# Side chains at a minibinder interface

The target is the phospholipid transport system substrate-binding protein from Gammaproteobacteria.

Target sequence: MKYIVNSVVALLLTVTTTFADAATDPKSMLQEVANNITNYLSENKDKVANDQSIALNLVKNELVPFIDQEALGRRVLAREWNNATADQQKIFVEKFVDLVIDTYAKGLAQYDGQTFEFEDTEYNKAKDAARVKSQMKQQKGEPVKIDYYLKKPKGMDEWRVVDVRIEGISMATSYRNQFAQQIKQEGLDSVIKKLANNEIELK

Starting binder: GSEEFESELVEFAYNYYEKREDETGDWLLYVRAEEIVQAAFDFIEILKAQYEKGEVTLEEGLALVREHVDEKFAQ

Predicted structure:
Amino acid sequence: MKYIVNSVVALLLTVTTTFADAATDPKSMLQEVANNITNYLSENKDKVANDQSIALNLVKNELVPFIDQEALGRRVLAREWNNATADQQKIFVEKFVDLVIDTYAKGLAQYDGQTFEFEDTEYNKAKDAARVKSQMKQQKGEPVKIDYYLKKPKGMDEWRVVDVRIEGISMATSYRNQFAQQIKQEGLDSVIKKLANNEIELK
Amino acid sequence: GSEEFESELVEFAYNYYEKREDETGDWLLYVRAEEIVQAAFDFIEILKAQYEKGEVTLEEGLALVREHVDEKFAQ
């Protein structure tokens, strides 16, 4: 175990030494994140397929720093955000992001040479909000459209992703509908408790 | 109840911006929707109090929230 752990850590550090810079324009930032992940997956496909902790760490180190977790959690919890206590809000944001990490890590284990093309960043006038259109190209089938929506959080000079639309379907809206249905069935307190105990799965 | 009223106003604001991008390509307000809704929170609380007193209906509250939020549209 000592030699395997050291090899994985060293490889991850080597791959991640070219960290994307969140102060860079969003297109460049997203392209660098995509390159870091796909380069690692191309070189380590069998390891990642056989050890989910590698994929989990890759998502945590390469994706999560570029997500506005609170903004995403607020969009997802939507009308119930104002009904939640501060502690419930914190639990929701943390555990929801954990579920997203788990979902992406499982997806990375299925990586099969997909490539990503990003269009030029569209900015608002103040340059504190942006959209980047992109495509994920597959060996078979139509490219998958993935559009990224970003802002600079208040008091920050760094870009963060606040939502993603895959083939026009908002990730935040999709998750919002799932949580809203479950909260309607069993109440906010019950859903937060289950989430805290890792008893919730997202589609 | 007044909690349902508030939730409908917030949900309306989020759905409105998403729908606007689908219909017009205007993505900017969608990116900032939760920021704008959060900044309008004091206004929504005023409407909620008026709703509790029977001074505003749900339809009127939705129109007032849309107008209030649209004032931020030029961002």

All structures and outcomes here are computed predictions, untested by experiment.

## Contacts along binder helices 1 and 2

Round 1. True or false: with Glu45Asp in helix 2, the binder holds the target less tightly than the starting design, our current lead.

Result: False; predicted binding is roughly equal. Glu45 has no steady partner, while Asp45 forms a salt bridge with target Arg79, and binder Glu4 gains one with target Lys184. Extra salt bridges need not improve a design, and the lead stays.

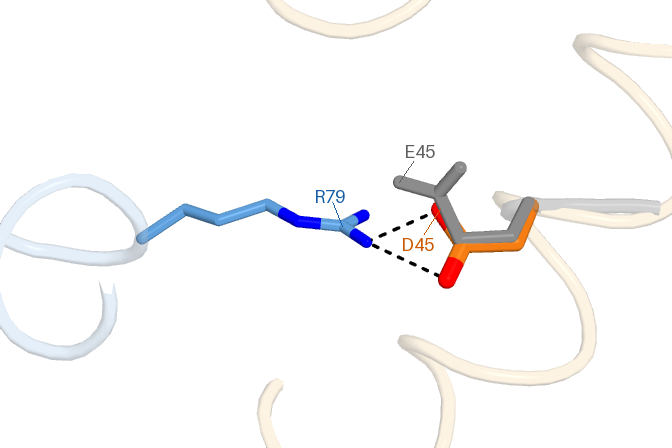
Glu45Asp near target Arg79, with the old binder overlaid on the new pose: old side chain gray, new orange, target blue. Throughout, dashed lines are the polar contacts of just the one model drawn; the text counts only contacts that most of the models share.

Round 2. Would Trp27Leu, in helix 2, outcompete the current lead?

Result: No, it is predicted to lose. Trp27 lies against target Glu122, Tyr123, Ala129, Ala130 and Arg131. The variant cannot be placed reliably; leucine is probably too small to cover this patch.

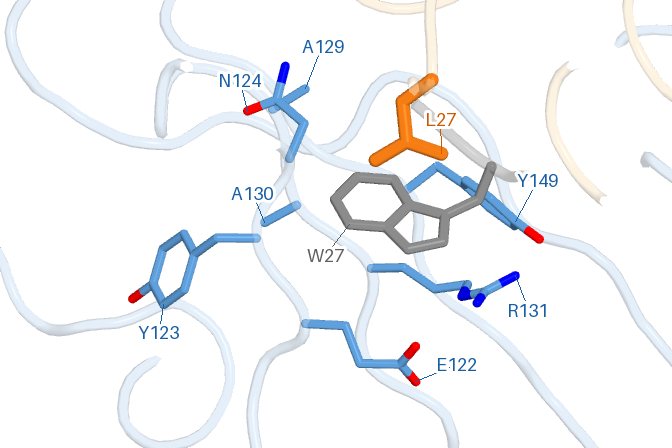
Trp27Leu beside target Glu122, Tyr123, Ala129 and Arg131.

Round 3. Make a call on Glu18Arg, in helix 1: keep, cut, or indifferent?

Result: Cut; modelled binding worsens. Glu18 touches and hydrogen-bonds to target Thr173, whereas the variant's pose is uncertain. Target Arg165 and Arg176 may repel the new positive charge.

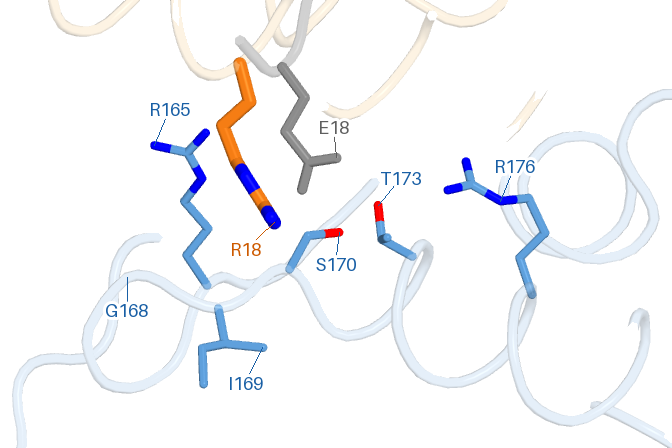
Glu18Arg near target Arg165, Thr173 and Arg176.

Round 4. True or false: combining Leu28Phe, Tyr30Asp and Gln38Tyr in helix 2 loosens binding relative to the current lead.

Result: True, predicted binding is weaker. The original residues meet target Asn124 (Leu28), Arg75, Tyr149, Asp163 and Ser170 (Tyr30), and Arg74 (Gln38). No dependable pose emerges for the variant. Asp30 might repel target Asp163, but no single change can be blamed.

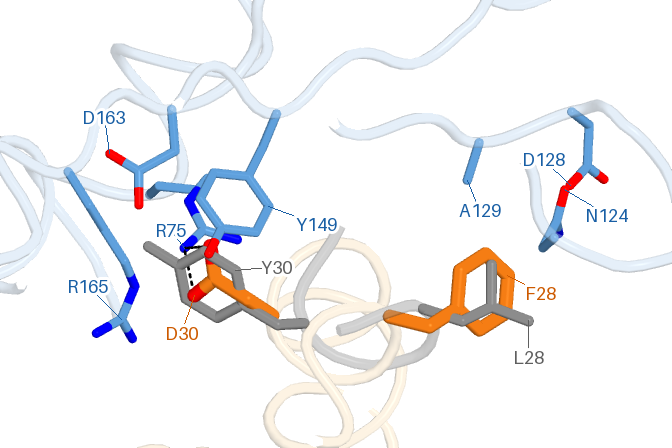
Tyr30Asp and Leu28Phe with target Asn124, Tyr149 and Asp163.

## Around the target's strands

Round 5. Would Tyr30Ala beat the current lead to the target?

Result: Plausibly not; the predictions look evenly matched, so the lead stays. Ala30 retains the backbone hydrogen bond to target Arg75 and contact with Tyr149, but loses the hydrogen bonds to Asp163 and Ser170. Binder Trp27 now reaches target Tyr149, while binder Glu21 leaves it and Arg131. The binder's tyrosine ring seems dispensable.

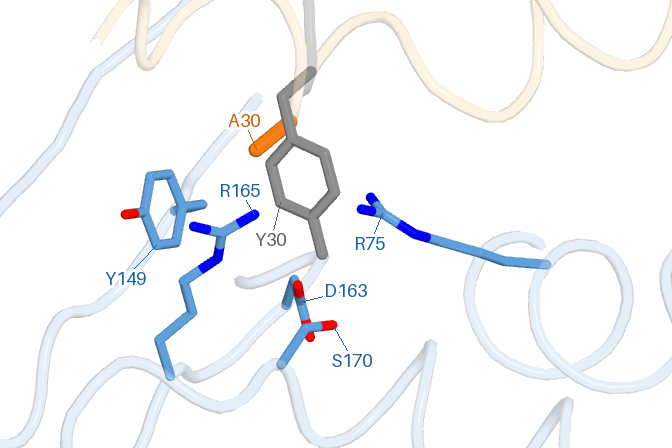
Tyr30Ala with target Arg75, Tyr149, Asp163 and Ser170.

Round 6. Keep, cut, or indifferent: Asp22Gly, in helix 1?

Result: Cut; binding is expected to worsen. The change removes a salt bridge to target Arg165 and leaves the pose in doubt. Glycine may also destabilize the helix.

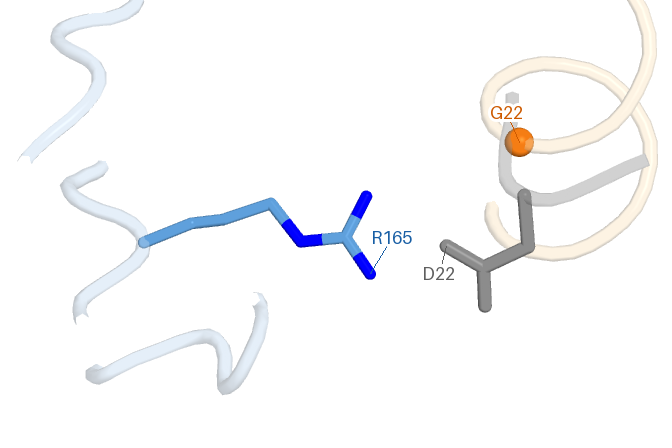
Asp22Gly near target Arg165, with the variant overlaid on the earlier pose.

Round 7. True or false: Glu21Thr in helix 1, with Tyr30Ile and Tyr51Phe in helix 2, binds less tightly than the current lead.

Result: False; computed binding is about equal, and the lead stands. Thr21 loses glutamate's contacts with target Arg131, Arg165 and Tyr149. Ile30 gives up tyrosine's hydrogen bonds but rests against target Tyr149, Asp163 and Arg165. Position 51 has no steady contact either way. Gains and losses could be cancelling.

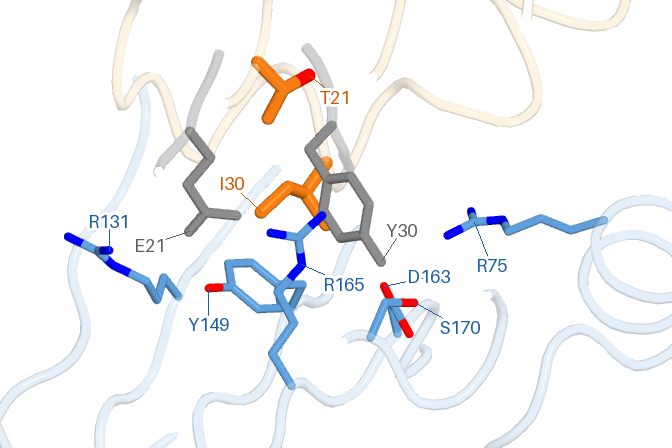
Tyr30Ile and Glu21Thr with target Arg131, Tyr149, Asp163 and Arg165.

Round 8. Would Trp27Met outcompete the current lead?

Result: No, it would be expected to lose. Tryptophan's broad contacts give way to an unresolved pose. Methionine is hydrophobic, but its flexible chain probably cannot replace a flat ring.

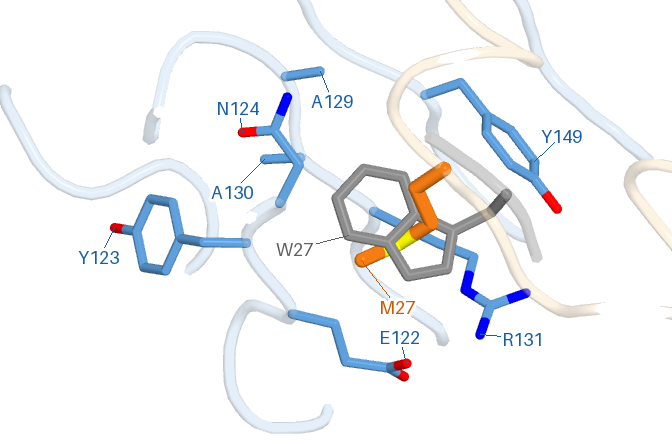
Trp27Met beside target Glu122, Tyr123, Ala129 and Arg131.

Round 9. What is your call on Trp27Asn: keep, cut, or indifferent?

Result: Cut; predicted binding is far worse, again without a trustworthy pose. Small, polar asparagine offers the same patch neither tryptophan's area nor its hydrophobicity, which may explain the larger penalty.

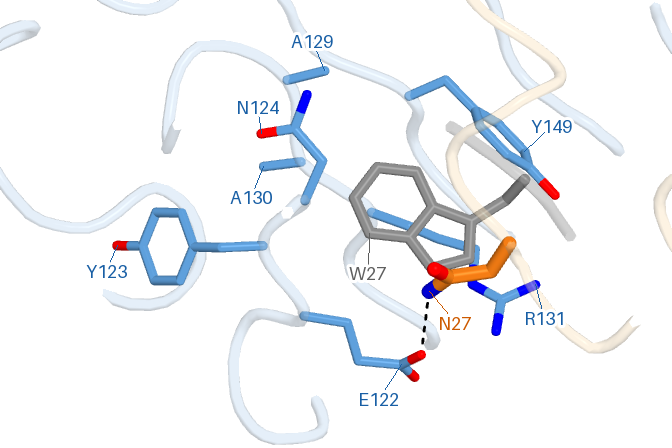
Trp27Asn beside target Glu122, Tyr123, Ala129 and Arg131.

## Binder helix 2 and its neighbours

Round 10. True or false: the Glu34Asp variant binds less tightly than the current lead.

Result: False; modelled binding is roughly equal, so Glu34 stays. Both acids lie against target Arg75 and pair with its charge, while the other salt bridge moves from target Lys151 to Arg74. Binder Glu35 picks up Lys151. This basic patch apparently accepts either length of acid.

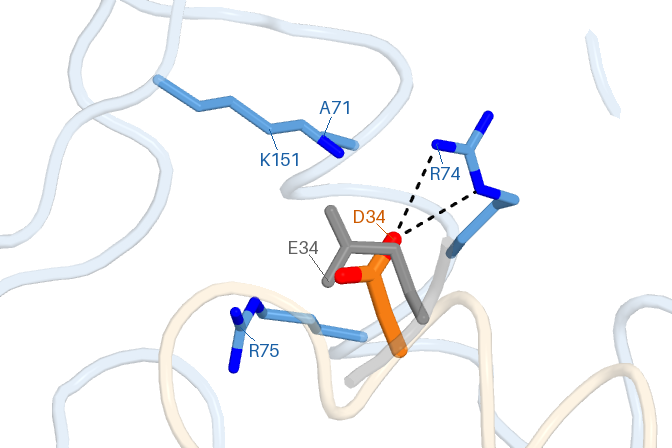
Glu34Asp among target Arg74, Arg75 and Lys151.

Round 11. Would Leu28Asn, Val31Tyr and Phe41Gln together, all in helix 2, outcompete the current lead?

Result: No, the prediction favors the lead. There, Leu28 touches target Asn124, Val31 sits against target Ala129 and Tyr149, and Phe41 meets target Asn82. The variant's placement is unclear. Lost hydrophobic contact or crowding at position 31 could be responsible, but the effects cannot be separated.

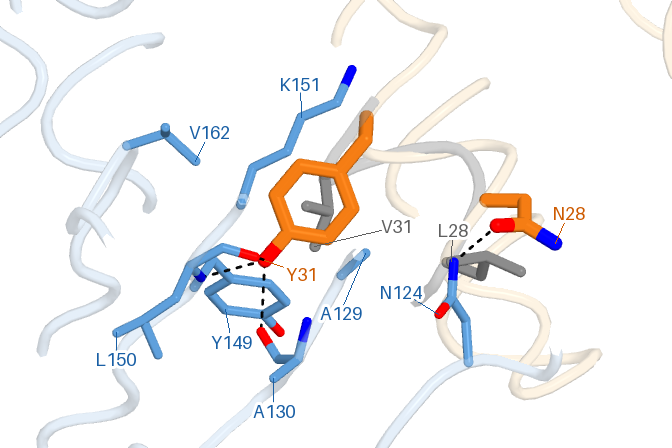
Val31Tyr and Leu28Asn with target Asn124, Ala129 and Tyr149.

Round 12. Keep, cut, or indifferent: Tyr14Leu in helix 1, together with Tyr30Ile and Glu45Asp?

Result: Keep; predicted binding improves greatly, and all three changes enter the current lead. Leu14 touches target Arg176, as tyrosine did. Ile30 loses the hydroxyl's hydrogen bonds but nestles against target Tyr149, Asp163 and Arg165, and Asp45 adds a salt bridge to target Arg79. Binder Glu18 also pairs with target Arg176, while binder Trp27 replaces Glu21 against target Tyr149.

Only Tyr14Leu has not already appeared in a neutral variant, but it is never tested alone, so credit belongs to the combination.

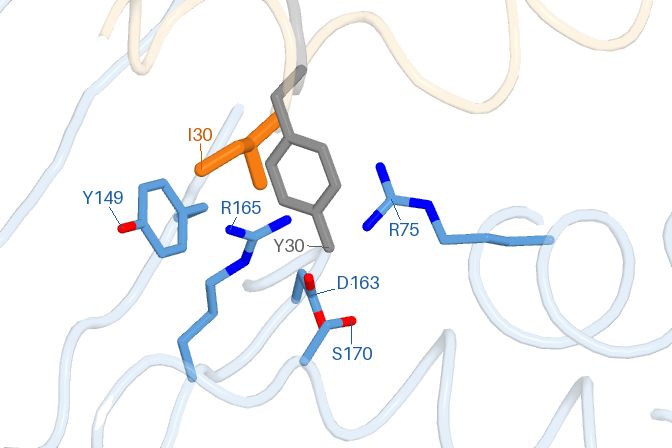
Tyr30Ile with target Arg75, Tyr149, Asp163 and Arg165.

Round 13. True or false: adding Val37His, in helix 2, weakens the current lead's binding.

Result: False; it is predicted to bind more tightly and becomes the lead. Val37 has no steady contact, and His37 only grazes target Arg176. Binder Glu34 switches its salt bridge from target Arg74 to Arg75, which also gains a backbone hydrogen bond from binder Val31, while binder Ile30 leaves target Asp163. The benefit may be indirect.

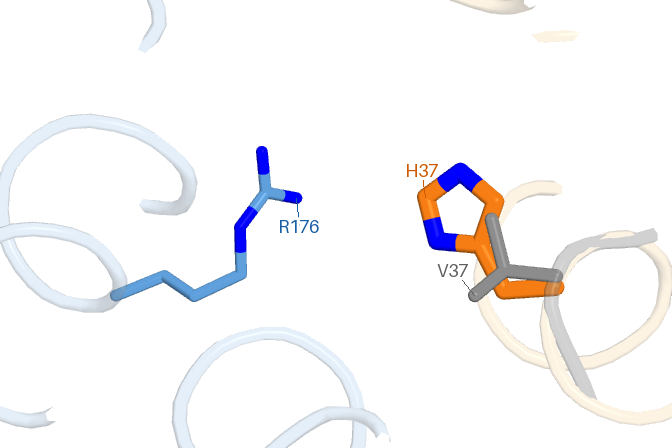
Val37His near target Arg176.

Round 14. Would Glu34Gln outcompete the current lead?

Result: No, it is predicted to lose by a wide margin. Glu34 forms salt bridges with target Arg75 and Lys151, whereas neutral Gln34 merely leans on Arg74. The pose shifts, pulling binder Val10 and Leu28 off their partners and bringing binder Glu18 near the like charge of target Asp163. Since aspartate is tolerated in round 10, negative charge appears to be what matters.

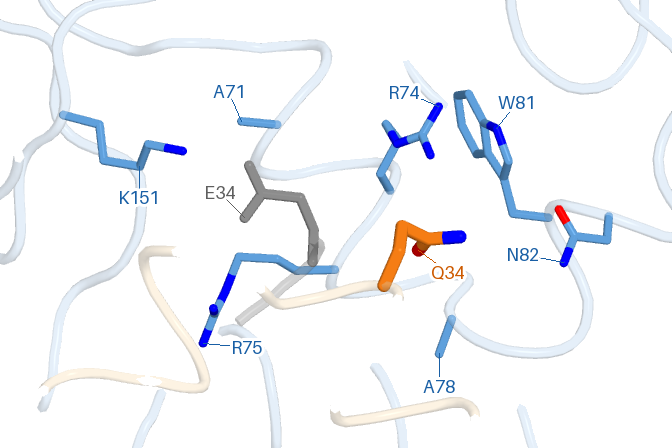
Glu34Gln among target Arg74, Arg75 and Lys151.

Round 15. Make a call on Phe73Ile, in helix 3: keep, cut, or indifferent?

Result: Keep; computed binding improves, and Ile73 joins the current lead. Neither residue steadily touches the target. Elsewhere, binder Glu6 meets target Arg79, binder Glu34 moves its salt bridge from target Arg75 to Arg74, and binder Ile30 and Val31 lose their backbone hydrogen bonds to Arg75. These contacts do not clearly explain the gain.

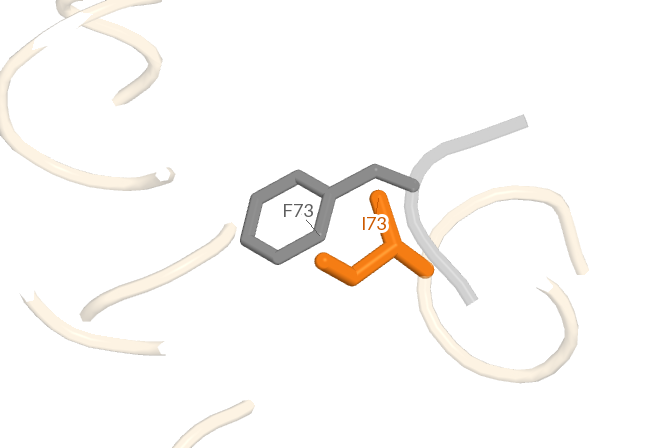
Phe73Ile, with the old binder overlaid on the new pose and no target residue close enough to draw.

Round 16. True or false: Gln38Thr, in helix 2, binds less tightly than the current lead.

Result: False; predicted binding is about the same, and Gln38 stays. Glutamine only brushes target Arg74, Ala78, Trp81 and Asn82, and threonine only Arg74, so there is probably little to lose.

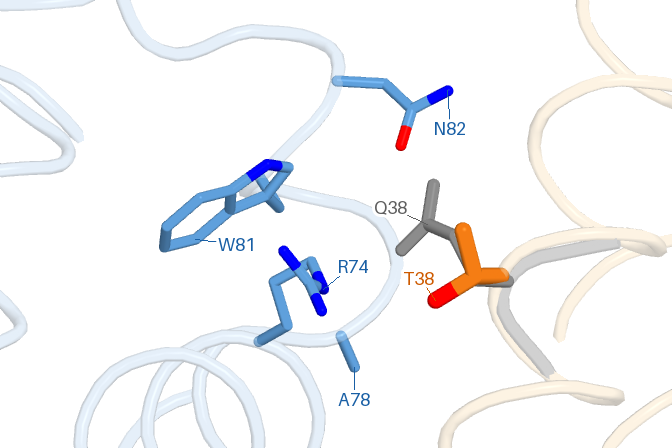
Gln38Thr near target Arg74, Ala78, Trp81 and Asn82.

## The whole interface

The best design comes from round 15 and carries Tyr14Leu, Tyr30Ile, Val37His, Glu45Asp and Phe73Ile. It is predicted to bind far better than the start, with a confidently modelled interface.

Final binder: GSEEFESELVEFALNYYEKREDETGDWLLIVRAEEIHQAAFDFIDILKAQYEKGEVTLEEGLALVREHVDEKIAQ

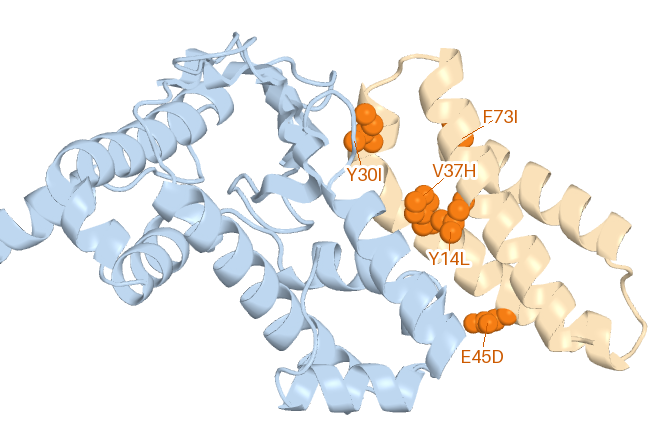
The final complex, with the target pale blue, the binder pale orange and side chains that differ from the start as orange spheres.

The predictions favor a binder with a broad aromatic ring at position 27, supported by hydrophobic Leu28, Ile30 and Val31, covering the target's Glu122 to Asn124 loop and the strands around Ala129 and Tyr149. They also favor acids facing the target's basic residues, above all at binder position 34, beside target Arg74 and Arg75.

Binder Glu6, Val10, Phe41 and Asp45 surround target Arg79, and binder Leu14 meets target Arg176, though none is shown to help individually. His37 and Ile73 are favored despite little or no direct contact. The predictions argue against shrinking the binder's Trp27, neutralizing Glu34, reversing the charge of Glu18, or replacing Asp22 with glycine.